Client: A histidine, one of three in this site on the cupin from Natronobacterium gregoryi, lies against the tail of my minibinder.

The target is: MPDPEPLLRSSEEIEYESVDAADGLQKGVLLDDSHGAPNFALRRFVLEPGTDVPAHTNEVEHEQYVLEGEYTVGIGDEEYELSAGDSLLVPAGTVHWYRNESDNPGAFLCAVPNGDDEIVLQDSQ

The starting binder is: QLRYRRMSREEFRRDMAELEREMRAAGYTREEAKRAAENPNASERMRELRRRFMLIQFAYYGI

Backbone model:
């Protein structure tokens, strides 16, 4: 593959998509392999008030940094209240979920490895 | 447990179209299936279709 070139993407260039499976969740891909970043994708997610992302696992780890708001994450058997400036590791294979019960939007930056992943929903959740 | 690999955009469109056809064949709207977890009267078929919907969405968006 050719070597990637330097790239700046302005905030206005990012196209956000609503994630229909989790009303209130929006995803913006900031940089990934299609932009020449071969190792991991950098994404920004927005959790509008009332967003509930059901429990699931991924085969790959998620590394996150909270950009704004306050919301709850479940990881394994634990729940954490997050706020802007917090860092979070969701280890590979670990059940996790998100819930924004506040009146304000939450948002986080998320880094995940490029390549294959496998998603498993937690049943009845 | 249902398992889905990370999806390309084309795989996502194909799998969603297939799921929509199955929902229509079963007599469910997309919205009815999406809300099966909140509906105590939802059939097992409706609950299954919701789980597949959720997995296809999660696999594409990489949540």

Consultant: Every structure and change in binding I describe is computed rather than measured. Each step is compared with the parent, the best design so far, and only improvements carry forward.

Client: How's binding affected by Q57F?

Consultant: Negatively, in the prediction. The binder's Gln57, in helix 3, hydrogen-bonds to the backbone of target Asp20 and Ala21. A phenyl ring cannot do that, which may be why the variant has no reliable pose.

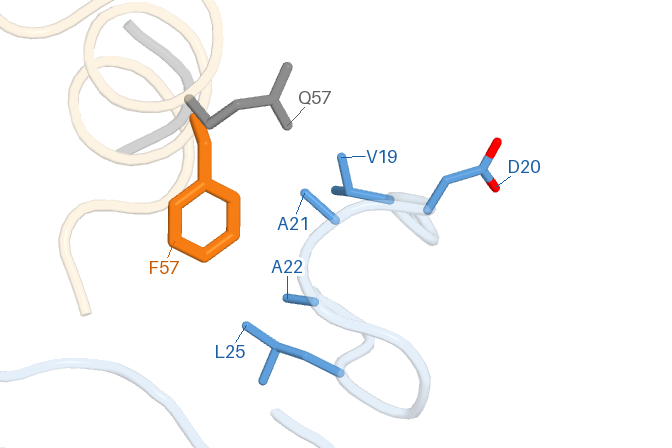
Q57F, old side chain gray and new orange, with target Asp20 and Ala21 in blue. Only one of the repeated predictions is pictured each time, with dashes for its possible hydrogen bonds; only those that persist from model to model count as bonds in the text.

Client: Which way does binding move with F53M and F58M?

Consultant: Downward, as modelled. In helix 3, the binder's Phe53 rests on target Asp20 and Ala21, and its Phe58 on target Ala21, Pro54, His56, Ile119 and Leu121. With two flexible methionines, placement becomes uncertain, though neither can be blamed alone.

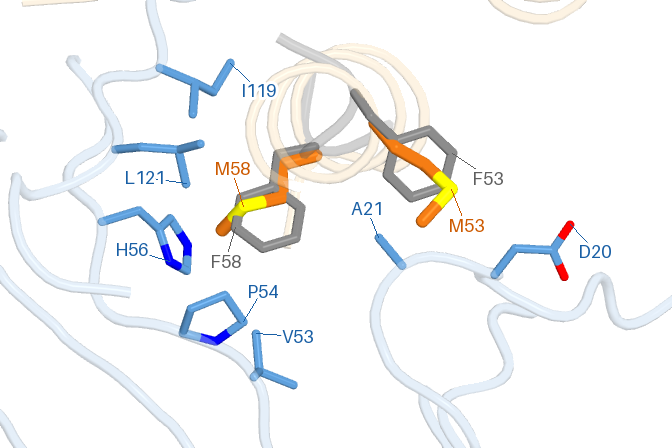
F53M and F58M with target Asp20, Ala21, His56 and Leu121.

Client: Does I63S improve binding?

Consultant: No, predicted binding worsens. The binder's terminal Ile63 nestles against target Val19, Leu25 and His56. Serine gives no dependable pose, probably because it offers so little hydrophobic surface.

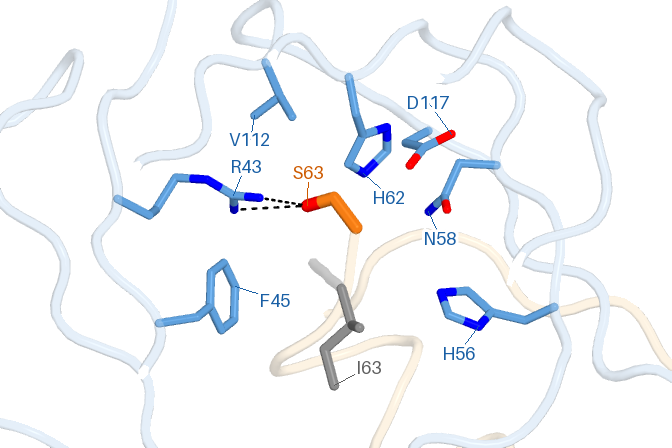
I63S with target Phe45, His56, Asn58 and His62.

Client: After Q1S and F58L, how well does it bind?

Consultant: Better than before, by prediction, so this becomes the parent. Binder Ser1 only grazes target Val120, where glutamine packed. Binder Leu58 keeps just target Ala21 and His56, but the binder's Ile63 gains target Phe45 and Val53, plus a backbone hydrogen bond to His96. Perhaps the smaller leucine lets the tail settle, although the substitutions aren't separated.

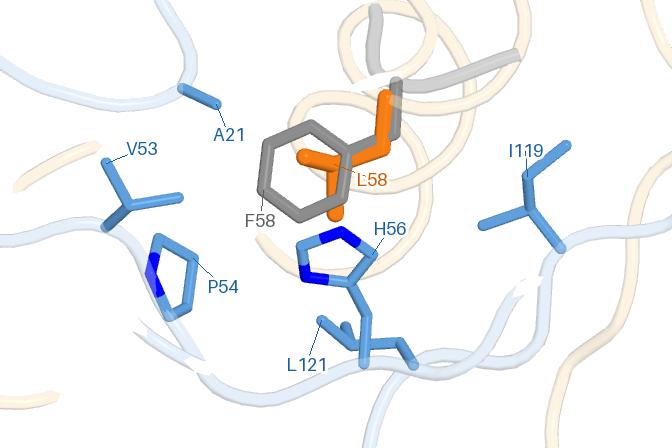
F58L with target Ala21, Pro54, His56 and Ile119.

Client: R6M with L58E: gain, loss, or wash?

Consultant: A large predicted loss, with no trustworthy pose. The binder's loop residue Arg6 forms a salt bridge with target Asp117 and hydrogen-bonds to the target backbone at Pro113 and Gly115. Methionine cannot replace that chemistry, and glutamate brings charge where leucine packed.

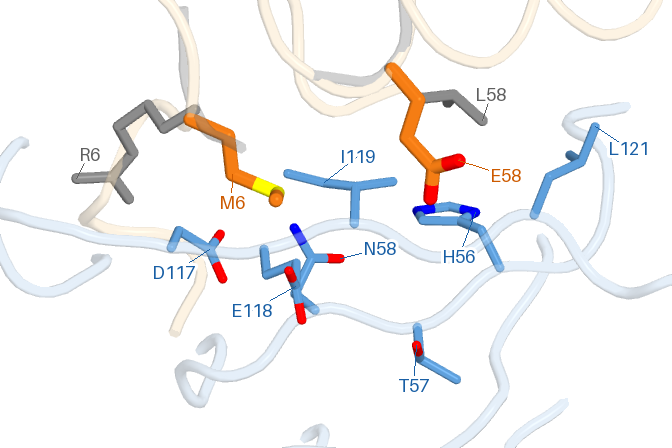
R6M and L58E laid onto the parent's pose, with target His56 and Asp117.

Client: What do Y61A and I63T do to binding?

Consultant: They're expected to hurt it badly. Near the end of helix 3, binder Tyr61 hydrogen-bonds to target Glu17 and lies against Glu17, Val19 and Lys27; alanine's side chain reaches only Val19. Binder Thr63 adds a hydrogen bond to target His56 and keeps Phe45, but gives up isoleucine's packing on Leu25, Val53, Tyr98 and Phe108.

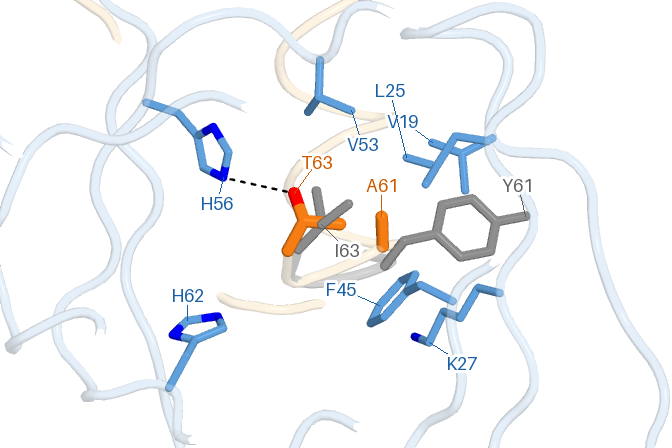
Y61A and I63T with target Val19, Lys27, Phe45 and His56.

Client: In which direction does A59S take binding?

Consultant: Downward, in the calculation. Alanine and serine at this helix 3 position both merely brush target Ile119, so the contacts don't explain it.

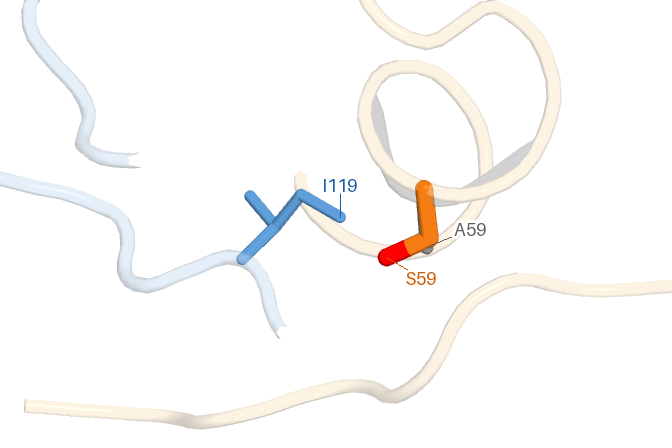
A59S with target Ile119.

Client: Do L55Q and L58Q improve binding?

Consultant: No, modelled binding is far worse, and the pose is uncertain. On helix 3, binder Leu55 covers target Ile119, Val120 and Leu121, while binder Leu58 meets target Ala21 and His56. Two polar amides probably suit this largely nonpolar surface poorly.

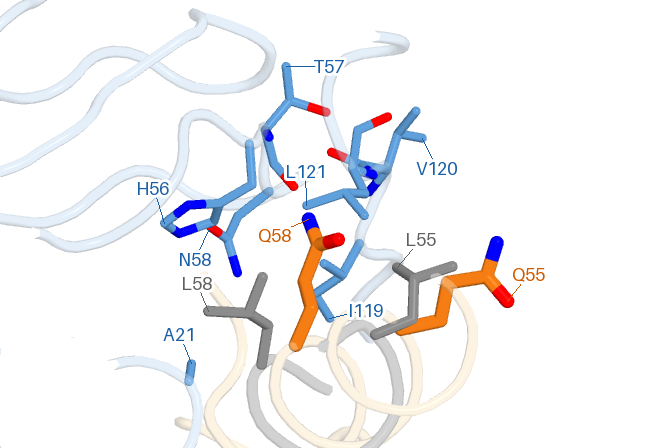
L55Q and L58Q laid onto the parent's pose, with target His56, Ile119 and Leu121.

Client: How well does it bind after Y60F?

Consultant: Better, the prediction says, making this the parent. Either ring, on helix 3, only skims target Glu17 and Lys27. Binder Arg6 gains packing on target Gly115, but why removing the hydroxyl helps is unclear.

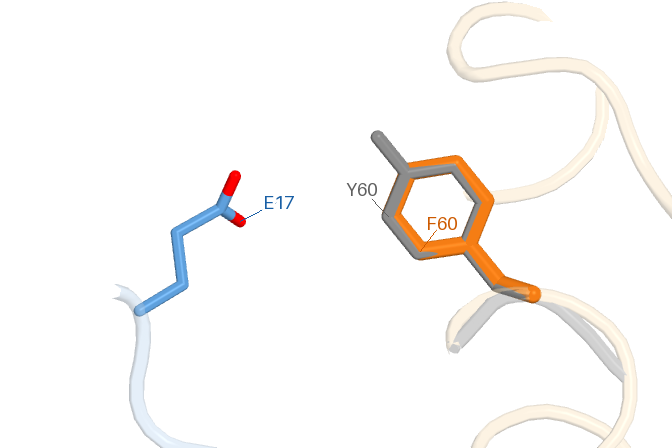
Y60F with target Glu17.

Client: Is L55F with G62R a gain, loss, or wash?

Consultant: A computed loss. Binder Phe55 loses leucine's hold on the target strand. In the binder's tail, Arg62 keeps glycine's backbone hydrogen bond to target Arg43 and reaches Val112, but brings two positive charges together. The backbone pairing of binder Tyr4 with target Ile119 also goes.

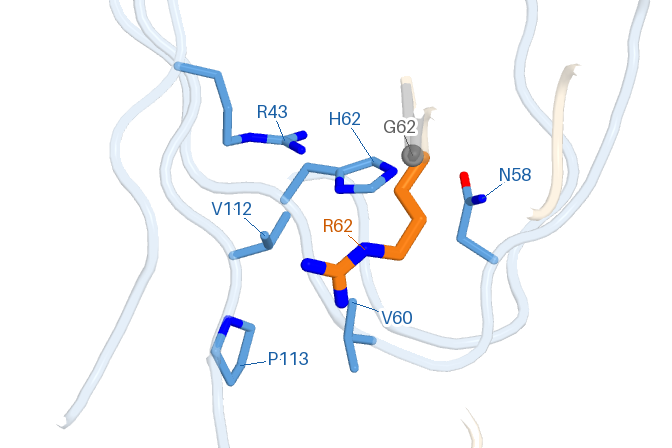
G62R with target Arg43, His62 and Val112.

Client: How's binding affected by R51Q and Q57V?

Consultant: Very negatively, as predicted. Binder position 51, in helix 3, touches target Leu121 either way. Binder Val57 shifts from target Asp20 and Ala21 to Val19 and loses the hydrogen bond to Asp20's backbone, making it the likelier cause, though this step doesn't isolate it.

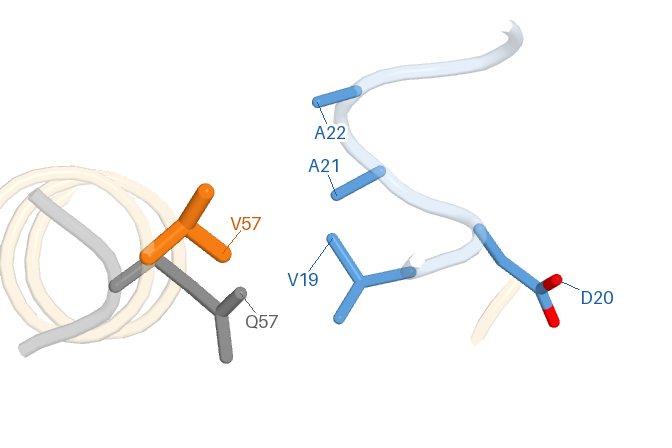
Q57V with target Val19, Asp20 and Ala21.

Client: Which way does binding go with R50I and A59G?

Consultant: Sharply downward in the model, with no convincing pose. Binder Arg50 has no stable target contact and binder Ala59 hardly reaches target Ile119, so contacts say little. Glycine might destabilize helix 3, where both sit.

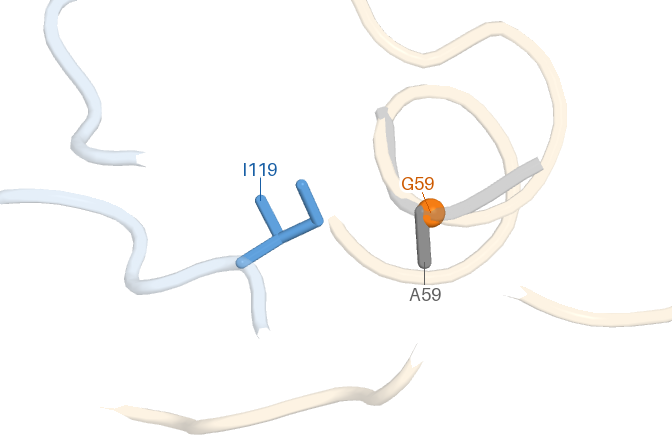
A59G with target Ile119.

Client: Do F53L and L55A improve binding?

Consultant: Yes, predicted binding improves, and both carry forward. Binder Leu53 only grazes target Asp20, where phenylalanine packed, and binder Ala55 retains just target Leu121. Meanwhile binder Met54 gains target Pro54, and the backbone of binder Ser1 hydrogen-bonds to target Asp123. Less bulk may let the helix sit more comfortably.

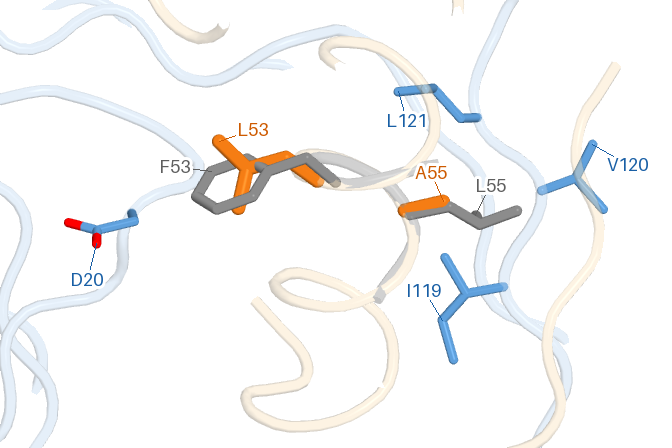
F53L and L55A with target Asp20, Ile119, Val120 and Leu121.

Client: After Q57L and G62Q, how well does it bind?

Consultant: Much less well, by prediction. Binder Leu57 still touches target Asp20 and Ala21 but lacks glutamine's hydrogen bond. Binder Gln62 keeps the backbone bond to target Arg43 and loses glycine's to target His62. Either loss could matter.

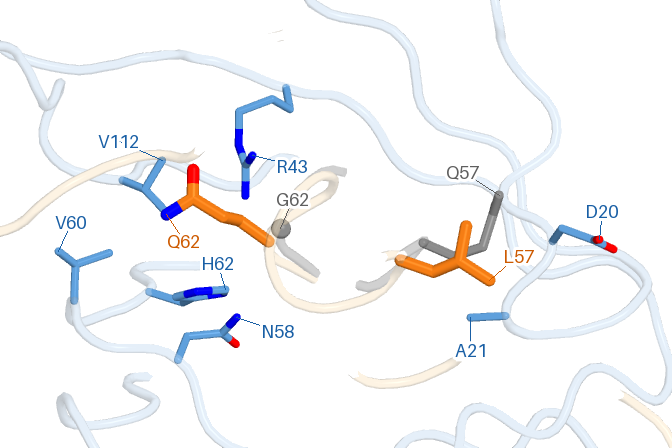
Q57L and G62Q with target Asp20, Ala21, Arg43 and His62.

Client: L58N with G62H: gain, loss, or wash?

Consultant: A heavy modelled loss, without a reliable pose. Asparagine puts a polar group where leucine met target Ala21 and His56, and histidine may crowd the spot where glycine bonded to target Arg43 and His62.

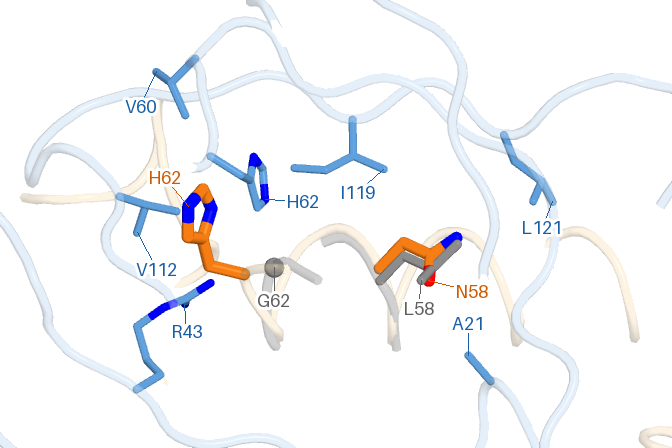
L58N and G62H laid onto the parent's pose, with target Ala21, Arg43 and His62.

Client: How does Y61M affect binding?

Consultant: Predicted binding falls a long way. Methionine still packs along the target, at Val19, Leu25, Gln26 and Lys27. But tyrosine's hydrogen bond to target Glu17 disappears, as do its backbone bonds to target Lys27 and Arg43, suggesting that packing alone is insufficient here.

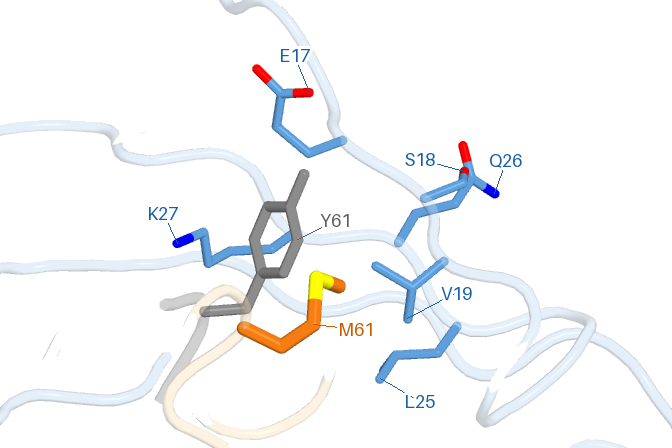
Y61M with target Glu17, Val19, Leu25 and Lys27.

Client: What's the direction for L2V with Q57V?

Consultant: Steeply downward, as computed. In the binder's strand, Leu2 pairs backbone to backbone with target Leu121, and valine loses that link. Binder Val57 adds packing on target Val19 but again forfeits the hydrogen bond to Asp20.

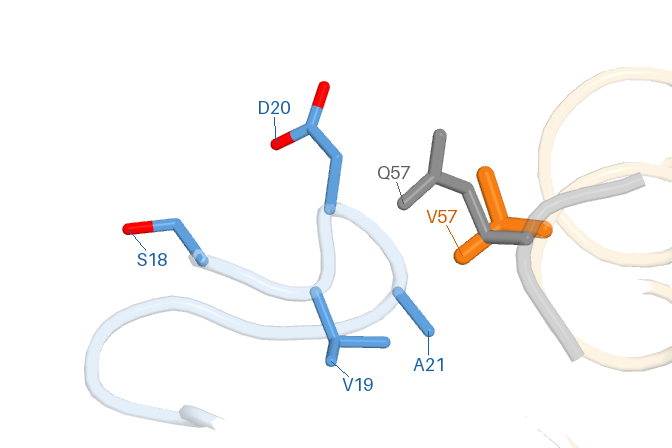
Q57V with target Ser18, Val19, Asp20 and Ala21.

Client: Do R30K and A55F improve binding?

Consultant: No, it's expected to be far worse. In helix 2, binder Lys30 preserves arginine's salt bridge to target Asp20. Binder Phe55 loses alanine's contact with target Leu121, and binder Leu2 loses its pairing there. The ring may displace the binder's strand, though it never appears as a lone substitution.

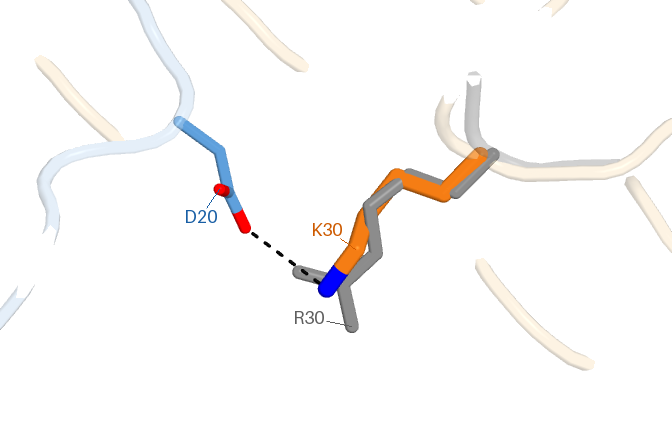
R30K with target Asp20.

Client: How well does it bind after Q57V alone?

Consultant: Far less well, in the prediction. Valine trades glutamine's hydrogen bond to target Asp20, and its packing on Asp20 and Ala21, for contact with Val19. Binder Arg35 also loses its salt bridge to target Asp123. This substitution is damaging by itself, probably because the amide anchors the helix to that target loop.

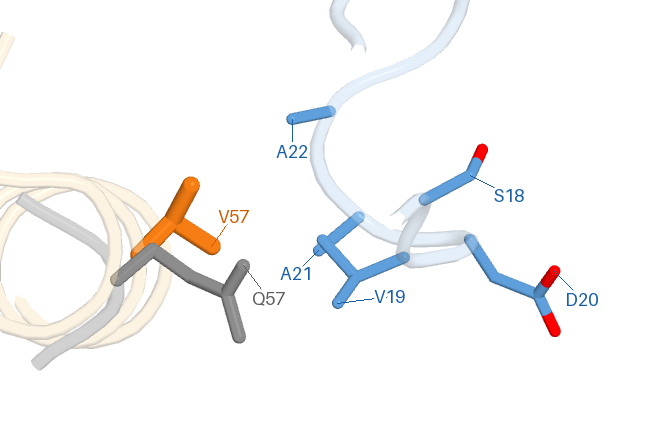
Q57V with target Val19, Asp20, Ala21 and Ala22.

Client: Which design comes out best?

Consultant: The one carrying Q1S, F53L, L55A, F58L and Y60F. It is predicted to bind far better than the start, with a confidently modelled interface.

Its sequence is: SLRYRRMSREEFRRDMAELEREMRAAGYTREEAKRAAENPNASERMRELRRRLMAIQLAFYGI

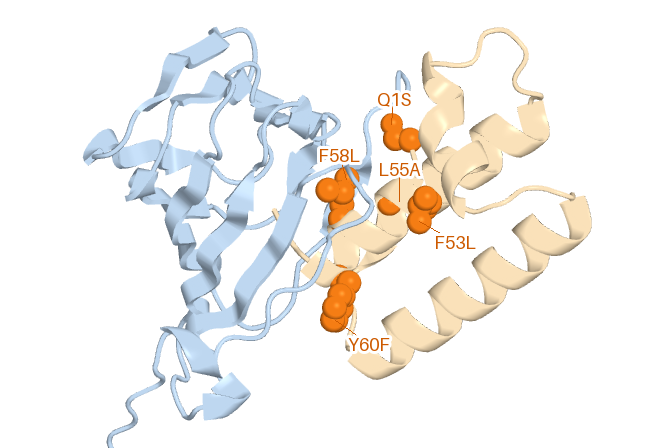
The whole final complex, target pale blue and binder pale orange, with side chains that differ from the start as orange spheres.

Client: So what does this target want from a binder?

Consultant: The predictions favor three binder residues that single substitutions support: Gln57 to hydrogen-bond to the backbone of target Asp20, Tyr61 to combine packing with a bond to target Glu17, and hydrophobic Ile63 to sit among target Leu25, Phe45, Val53, Tyr98 and Phe108.

The best model also pairs the binder's strand with target Ile119 and Leu121 and meets acidic residues with positive charge. Binder Arg3, Arg5 and Arg6 face target Asp116 through Glu118, while binder Arg30, Lys34 and Arg35 face target Asp20 and Asp23.

Along the binder's helix 3, the predictions prefer Ala59 to serine and Phe60 to tyrosine. Paired substitutions, which are weaker evidence, point to modest nonpolar side chains at binder positions 53, 55 and 58. They argue against phenylalanine at 55, polar or charged groups at 58, and long or bulky replacements for Gly62.